# Reading a minibinder interface on a DUF2267 protein

The target is a DUF2267 domain-containing protein from Tunicatimonas pelagia: MPKLSQYHRLHLTYLDEILVPIARELGYSENTEQALALIESLFSTICRILPFSQAIQLFTALPLPFQALTLGRWEVDRWLPNPITSLSDLLDEVVASHPQLYPKGETGKVLAQHTLLAIMKVVSVHTSPPELEQIISVLPSDARERIYASIALYHHNQINTPTSKVSTL

The starting binder has 67 residues: QHLLSNLFRDPEIRRRFRRHLSERLGFSEDMTDEEIEALFNSNSKAGQRAFVTFFRQIFRELYGFDD

Backbone model:
Amino acid sequence: MPKLSQYHRLHLTYLDEILVPIARELGYSENTEQALALIESLFSTICRILPFSQAIQLFTALPLPFQALTLGRWEVDRWLPNPITSLSDLLDEVVASHPQLYPKGETGKVLAQHTLLAIMKVVSVHTSPPELEQIISVLPSDARERIYASIALYHHNQINTPTSKVSTL
Amino acid sequence: QHLLSNLFRDPEIRRRFRRHLSERLGFSEDMTDEEIEALFNSNSKAGQRAFVTFFRQIFRELYGFDD
Repeated sequence: MPKLSQYHRLHLTYLDEILVPIARELGYSENTEQALALIESLFSTICRILPFSQAIQLFTALPLPFQALTLGRWEVDRWLPNPITSLSDLLDEVVASHPQLYPKGETGKVLAQHTLLAIMKVVSVHTSPPELEQIISVLPSDARERIYASIALYHHNQINTPTSKVSTL
Repeated sequence: QHLLSNLFRDPEIRRRFRRHLSERLGFSEDMTDEEIEALFNSNSKAGQRAFVTFFRQIFRELYGFDD
């Protein structure tokens, strides 16, 4: 029973603290299945193309639920490191690798970007500043300013959004 | 610089990882942190497979993840 209990607890944390917030940032309802597929597409692509040392750097900084997702989508046999130097090229690779998930053309690329930013916003709630920096450092350097700006806006909106007395949760 | 300590805070897990590297890749369990870091920086498929298979096993054991 301990194994089932641990899985159940991780699943509840995963749903409430990770998937629902990301789905909300993407404009979906509390139906998290589409959000999960989009999240998995990002991690699958990143793990396939990063140099191994950078993938480890990413993994060690990720919150536990994202570590689990990364391991589930870490297909070593498909590993083909690619020196992606721009956010645009990373997003192109995500879309090209998942054609049934993303709309064609620029619309799909916009969705991939929104998904990355939503992930980073939620990740920032669950990581220390050094851990967050370690995650961002494996991404293309031209994404850095936009990611930090998105995170800052997200935290500002969380502080200014009226909250119920959530301590009963 | 502190890859092993950042990766494995539990000394028992670190010992198990070093043993896993030995069993999969034929390395000594006495590898220095610098030697392990060089393995990770070499971008080897064998090193990556050892890492991924080890952590899948740990996550399966502790958290019940399948796959």

The site is largely hydrophobic, running from target F52, V76 and W79, past I56, F59 and W74, to L64, A68 and L71. The binder lays helix 4 along it, flanked by helices 1 and 3 and the loop around position 43. No binder here has been made or tested; all structures and binding effects are predictions.

## Helix 4 near target L71

N43G+F59Y makes the binder much less sticky in the model. Binder N43 had touched target P51 and W79 and hydrogen-bonded to the F52 backbone, while binder F59 lay against target F59, L64, Q67, A68 and L71. No reliable pose remains, and either the loop's lost side chain or the ring's added hydroxyl could be responsible.

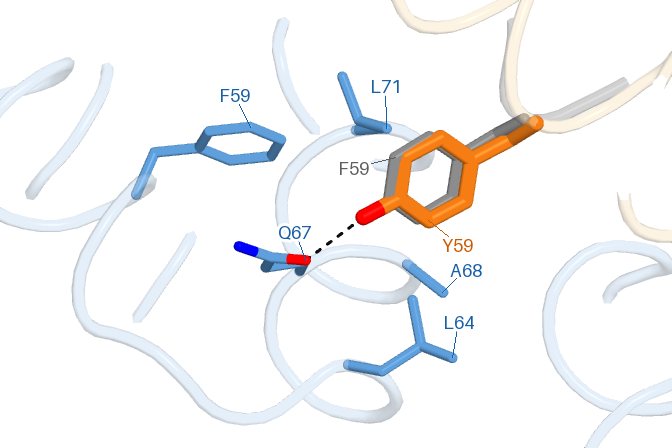
F59Y beside target F59, L64, Q67, A68 and L71, with the old side chain gray, the new one orange and target residues blue. Only one of the repeated predictions is pictured each time, with dashes for its possible hydrogen bonds; the text follows the consensus of the predictions, so the two can differ.

F59V alone decreases predicted affinity, again leaving the pose uncertain. Valine is hydrophobic but short, and probably cannot span the patch that phenylalanine covers.

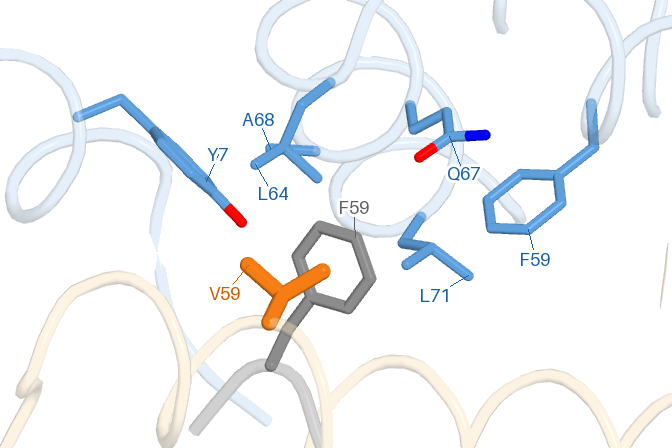
F59V with target F59, L64, A68 and L71.

Predicted binding by R56Q+F59I trails far behind the starting design, still the running best. Binder R56 had rested on target L71 and hydrogen-bonded to the L71 and W74 backbones. Glutamine shortens that reach and isoleucine removes the ring at 59, but their effects cannot be separated, and the model finds no convincing placement.

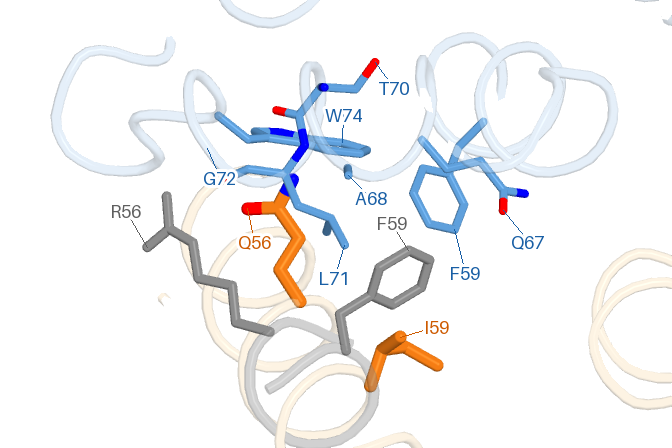
R56Q+F59I laid onto the earlier pose, near target F59, L71 and W74.

## The loop facing target F52 and S53

N43E+L62D improves predicted binding and becomes the running best. Binder E43 keeps the target P51 contact and F52 backbone bond, trades W79 for packing on F52, and adds hydrogen bonds to the backbone and side chain of S53. Binder L62 only grazed target Q6, D62 makes no lasting contact, and binder F40 leaves target I56. The new bonds are a plausible cause, though neither mutation is isolated.

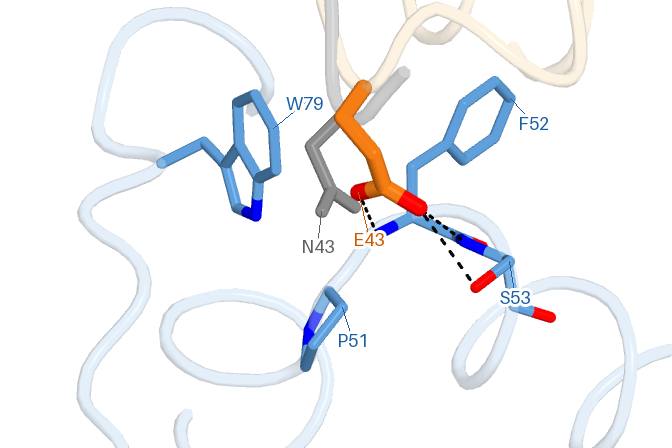
N43E with target P51, F52, S53 and W79.

Consider E43F, which is predicted to weaken binding sharply and gives no dependable pose. Phenylalanine cannot accept the hydrogen bonds that target F52 and S53 offered glutamate.

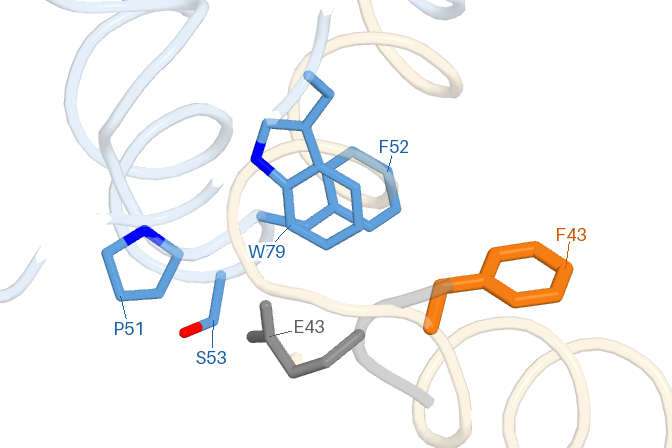
E43F laid onto the earlier pose, near target P51, F52 and S53.

## Helix 1 and the face of helix 4

L7F+Y63V leaves the modelled binder less sticky. In the running best, L7 in helix 1 only brushes target T60, and F7 holds no contact. In helix 4, Y63 had leaned on target L64, whereas V63 scarcely reaches L64 or Y7. Either loss could matter.

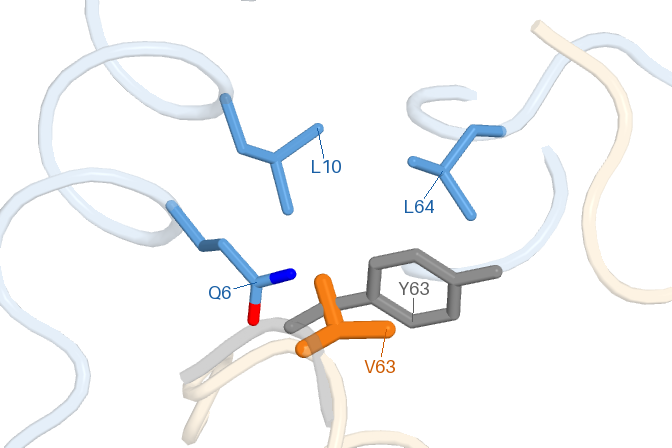
Y63V with target Q6, L10 and L64.

F51W lowers predicted affinity. Binder F51 sits among target F52, I56, F59 and W74; tryptophan keeps only F52 and I56. The pose shifts and binder K45 loses target V76, suggesting that the larger ring does not fit.

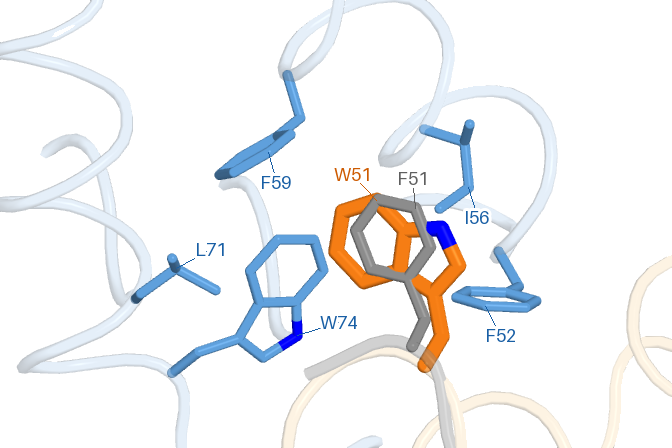
F51W with target F52, I56, F59 and W74.

Predicted binding by L7V surpasses the running best, and the mutation is kept. Valine settles against target T60, which leucine only brushed. A shorter side chain may let helix 1 sit more snugly.

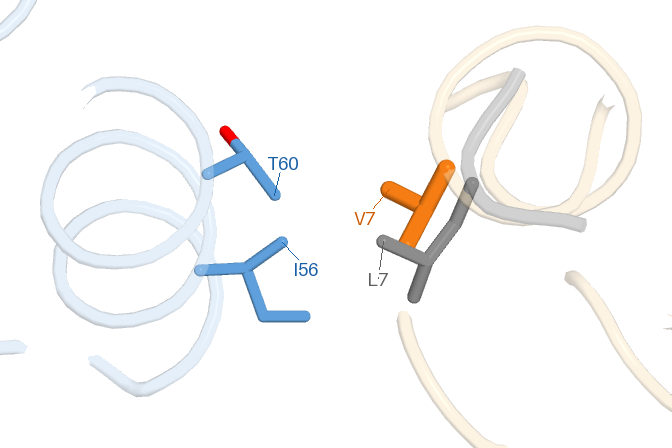
L7V with target I56 and T60.

V52A severely impairs predicted binding. Binder V52 in helix 4 had packed against target W74 and V76, and with alanine the pose becomes unreliable. Removing two methyl groups probably leaves a gap in the middle of the interface.

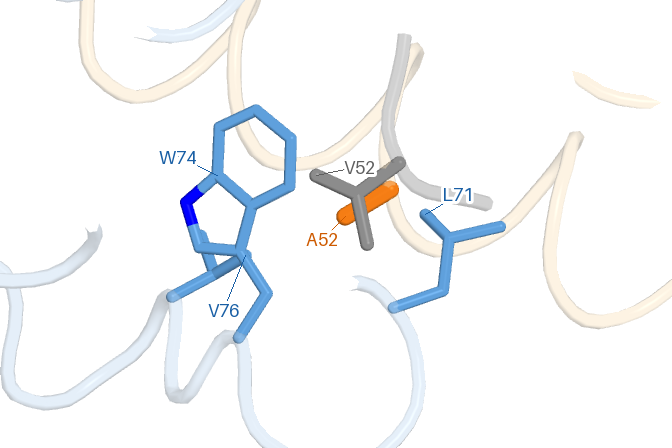
V52A with target L71, W74 and V76.

Take Q48F+Y63W, which the model expects to bind far worse. Binder F48 meets the same target F52, W74, V76 and W79 as glutamine, W63 still meets L64, and binder F59 even gains contact with target F59. The contacts do not explain the drop, although both replacements are bulkier.

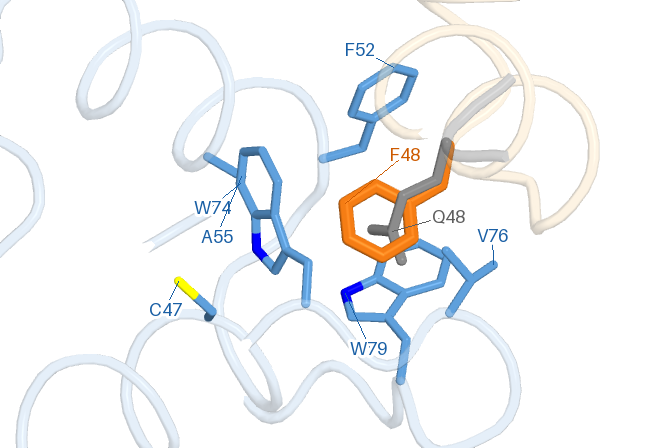
Q48F with target F52, W74, V76 and W79.

## Around target F52 and W74

S44V makes the binder far less sticky in the prediction. Serine in this loop lightly touches target F52 and W79, and valine just F52. The larger change is next door, where binder E43 loses its packing on P51 and F52 and its F52 backbone bond. Branched valine may distort the loop that positions E43.

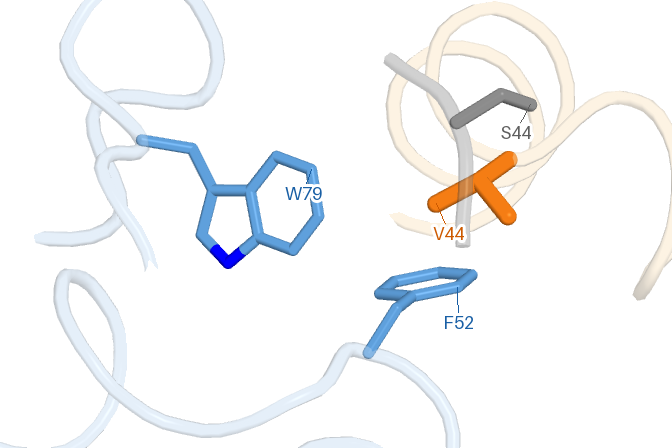
S44V with target F52 and W79.

E43L greatly decreases predicted affinity, leaving no trustworthy pose. Leucine is close to glutamate in size, so the missing polar group, which bonded to target F52 and S53, is the likelier problem.

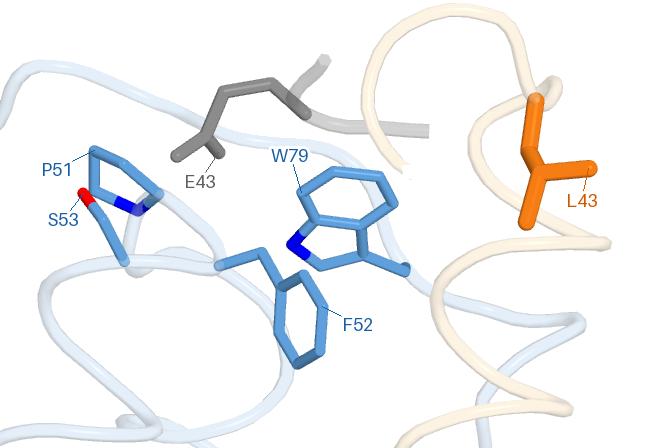
E43L laid onto the earlier pose, near target P51, F52 and S53.

F40L outperforms the running best in predicted binding and is carried forward. Binder F40 in helix 3 packed on target F52, while leucine only skims F52 and I56. Elsewhere, binder Q1 gains contact with target S53 and binder Q48 hydrogen-bonds to W74. Less bulk here may let other parts settle.

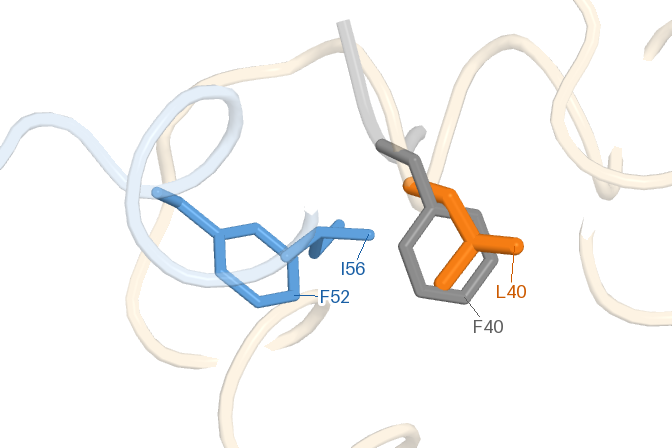
F40L with target F52 and I56.

Q48M+D67N improves predicted binding, and both join the running best. Binder M48 gives up the hydrogen bond to target W74 but keeps F52, W74, V76 and W79, a nonpolar cluster that should suit flexible methionine. At the binder's C-terminus, N67 grazes target G72, where D67 had no stable contact, and binder F65 loses target H11. Either mutation could supply the gain.

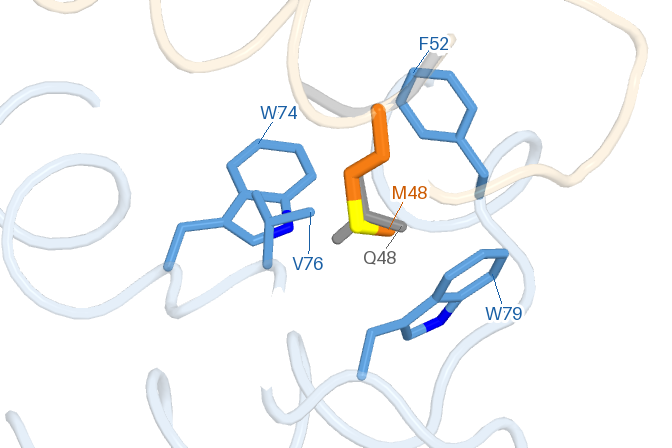
Q48M with target F52, W74, V76 and W79.

Now consider E43P, which is expected to worsen binding greatly. Proline merely brushes target W79, abandoning glutamate's contacts with P51, F52 and S53, and binder K45 and R49 both lose target V76. Like phenylalanine and leucine, it has no side-chain acceptor, and it also constrains the loop.

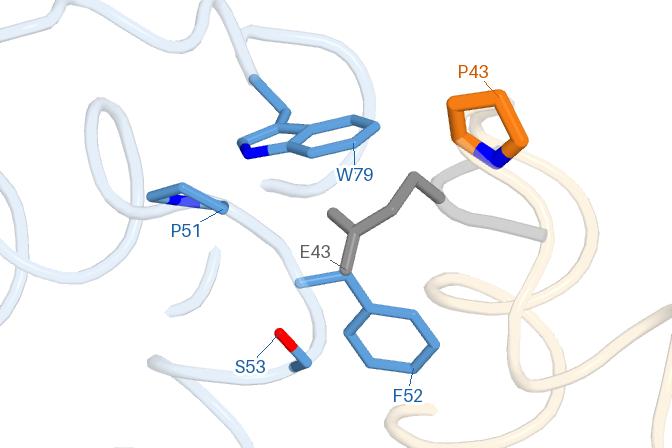
E43P with target P51, F52, S53 and W79.

L40Q+V52I renders the modelled binder much less sticky. Binder Q40 now packs on target I56, but I52 keeps only W74 and loses V76. Binder L3 and V7 come away from target I56 and T60, and K45 loses its bond to the D77 backbone. These scattered losses suggest a reseated binder, which either mutation might cause.

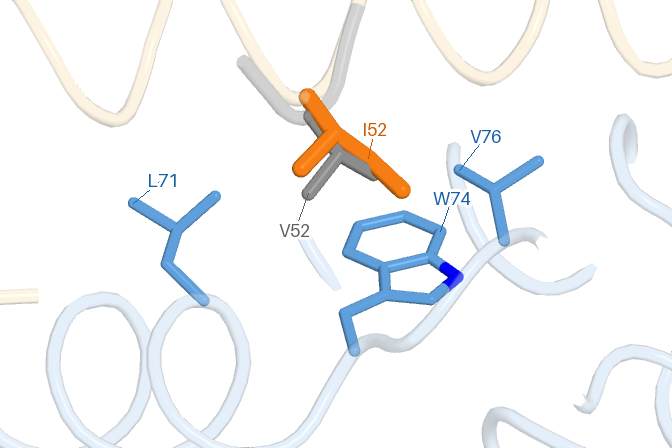
V52I with target L71, W74 and V76.

## The outer loops and helix 4

Q1Y+F65D reduces predicted affinity. Binder Q1 had touched target S53 and hydrogen-bonded to its backbone, whereas tyrosine finds no steady partner. Binder F65 had covered target A68, while aspartate barely reaches Q6. Each mutation removes a peripheral contact, so the cost may be shared.

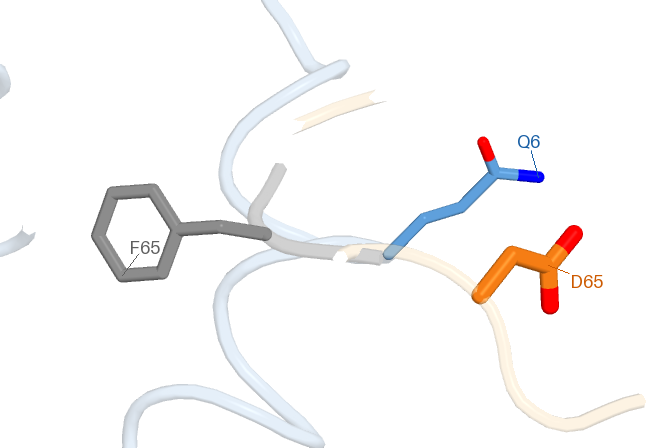
F65D near target Q6, with the old binder laid onto the new pose.

Predicted binding by A46D+M48Q falls short of the running best. Binder Q48 retains target F52, W74, V76 and W79 and restores the W74 hydrogen bond, and binder F59 picks up target F59. Position 46 has no steady contact as either residue. The result fits a preference for methionine at 48, but aspartate might also unsettle helix 4.

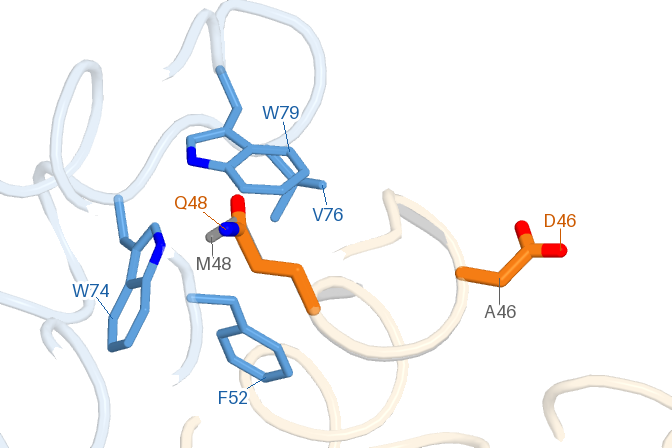
A46D+M48Q with target F52, W74, V76 and W79.

## The assembled interface

The best design carries L7V+F40L+N43E+Q48M+L62D+D67N and is predicted to bind far better than the start, with a confidently modelled interface: QHLLSNVFRDPEIRRRFRRHLSERLGFSEDMTDEEIEALLNSESKAGMRAFVTFFRQIFREDYGFDN

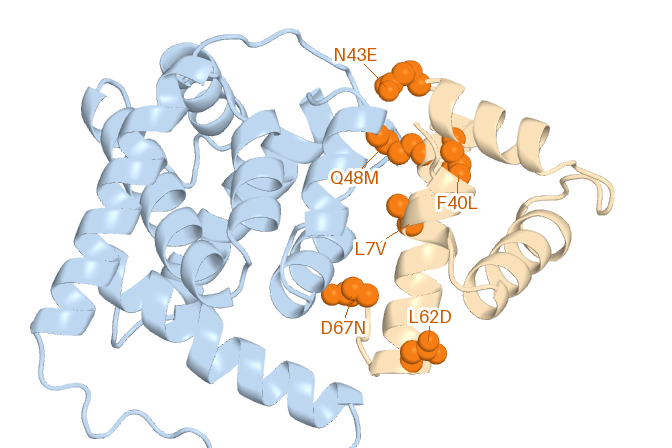
The final complex, with the target pale blue, the binder pale orange and side chains that differ from the start as orange spheres.

The predictions favor a closely fitted hydrophobic face on binder helix 4: F51 against target F52, I56, F59 and W74; V52 against W74 and V76; and F59 across L64 to L71. Methionine at 48 also appears suitable, though it is never changed alone. Binder F55, Y63 and F65 extend this face, while K45 and R49 engage target D77 and R56 bonds to the L71 and W74 backbones. These supporting roles rest on contacts, without single mutations to confirm them.

Beside that face, the predictions favor a hydrogen-bond acceptor at binder 43, best represented here by glutamate facing target F52 and S53, with serine next to it at 44. Valine at 7 and leucine at 40 are preferred to the larger originals. They disfavor nonpolar replacements at 43, valine at 44, tryptophan at 51, and trimming 52 to alanine or 59 to valine. On this target, a side chain's fit appears to matter more than its hydrophobic bulk.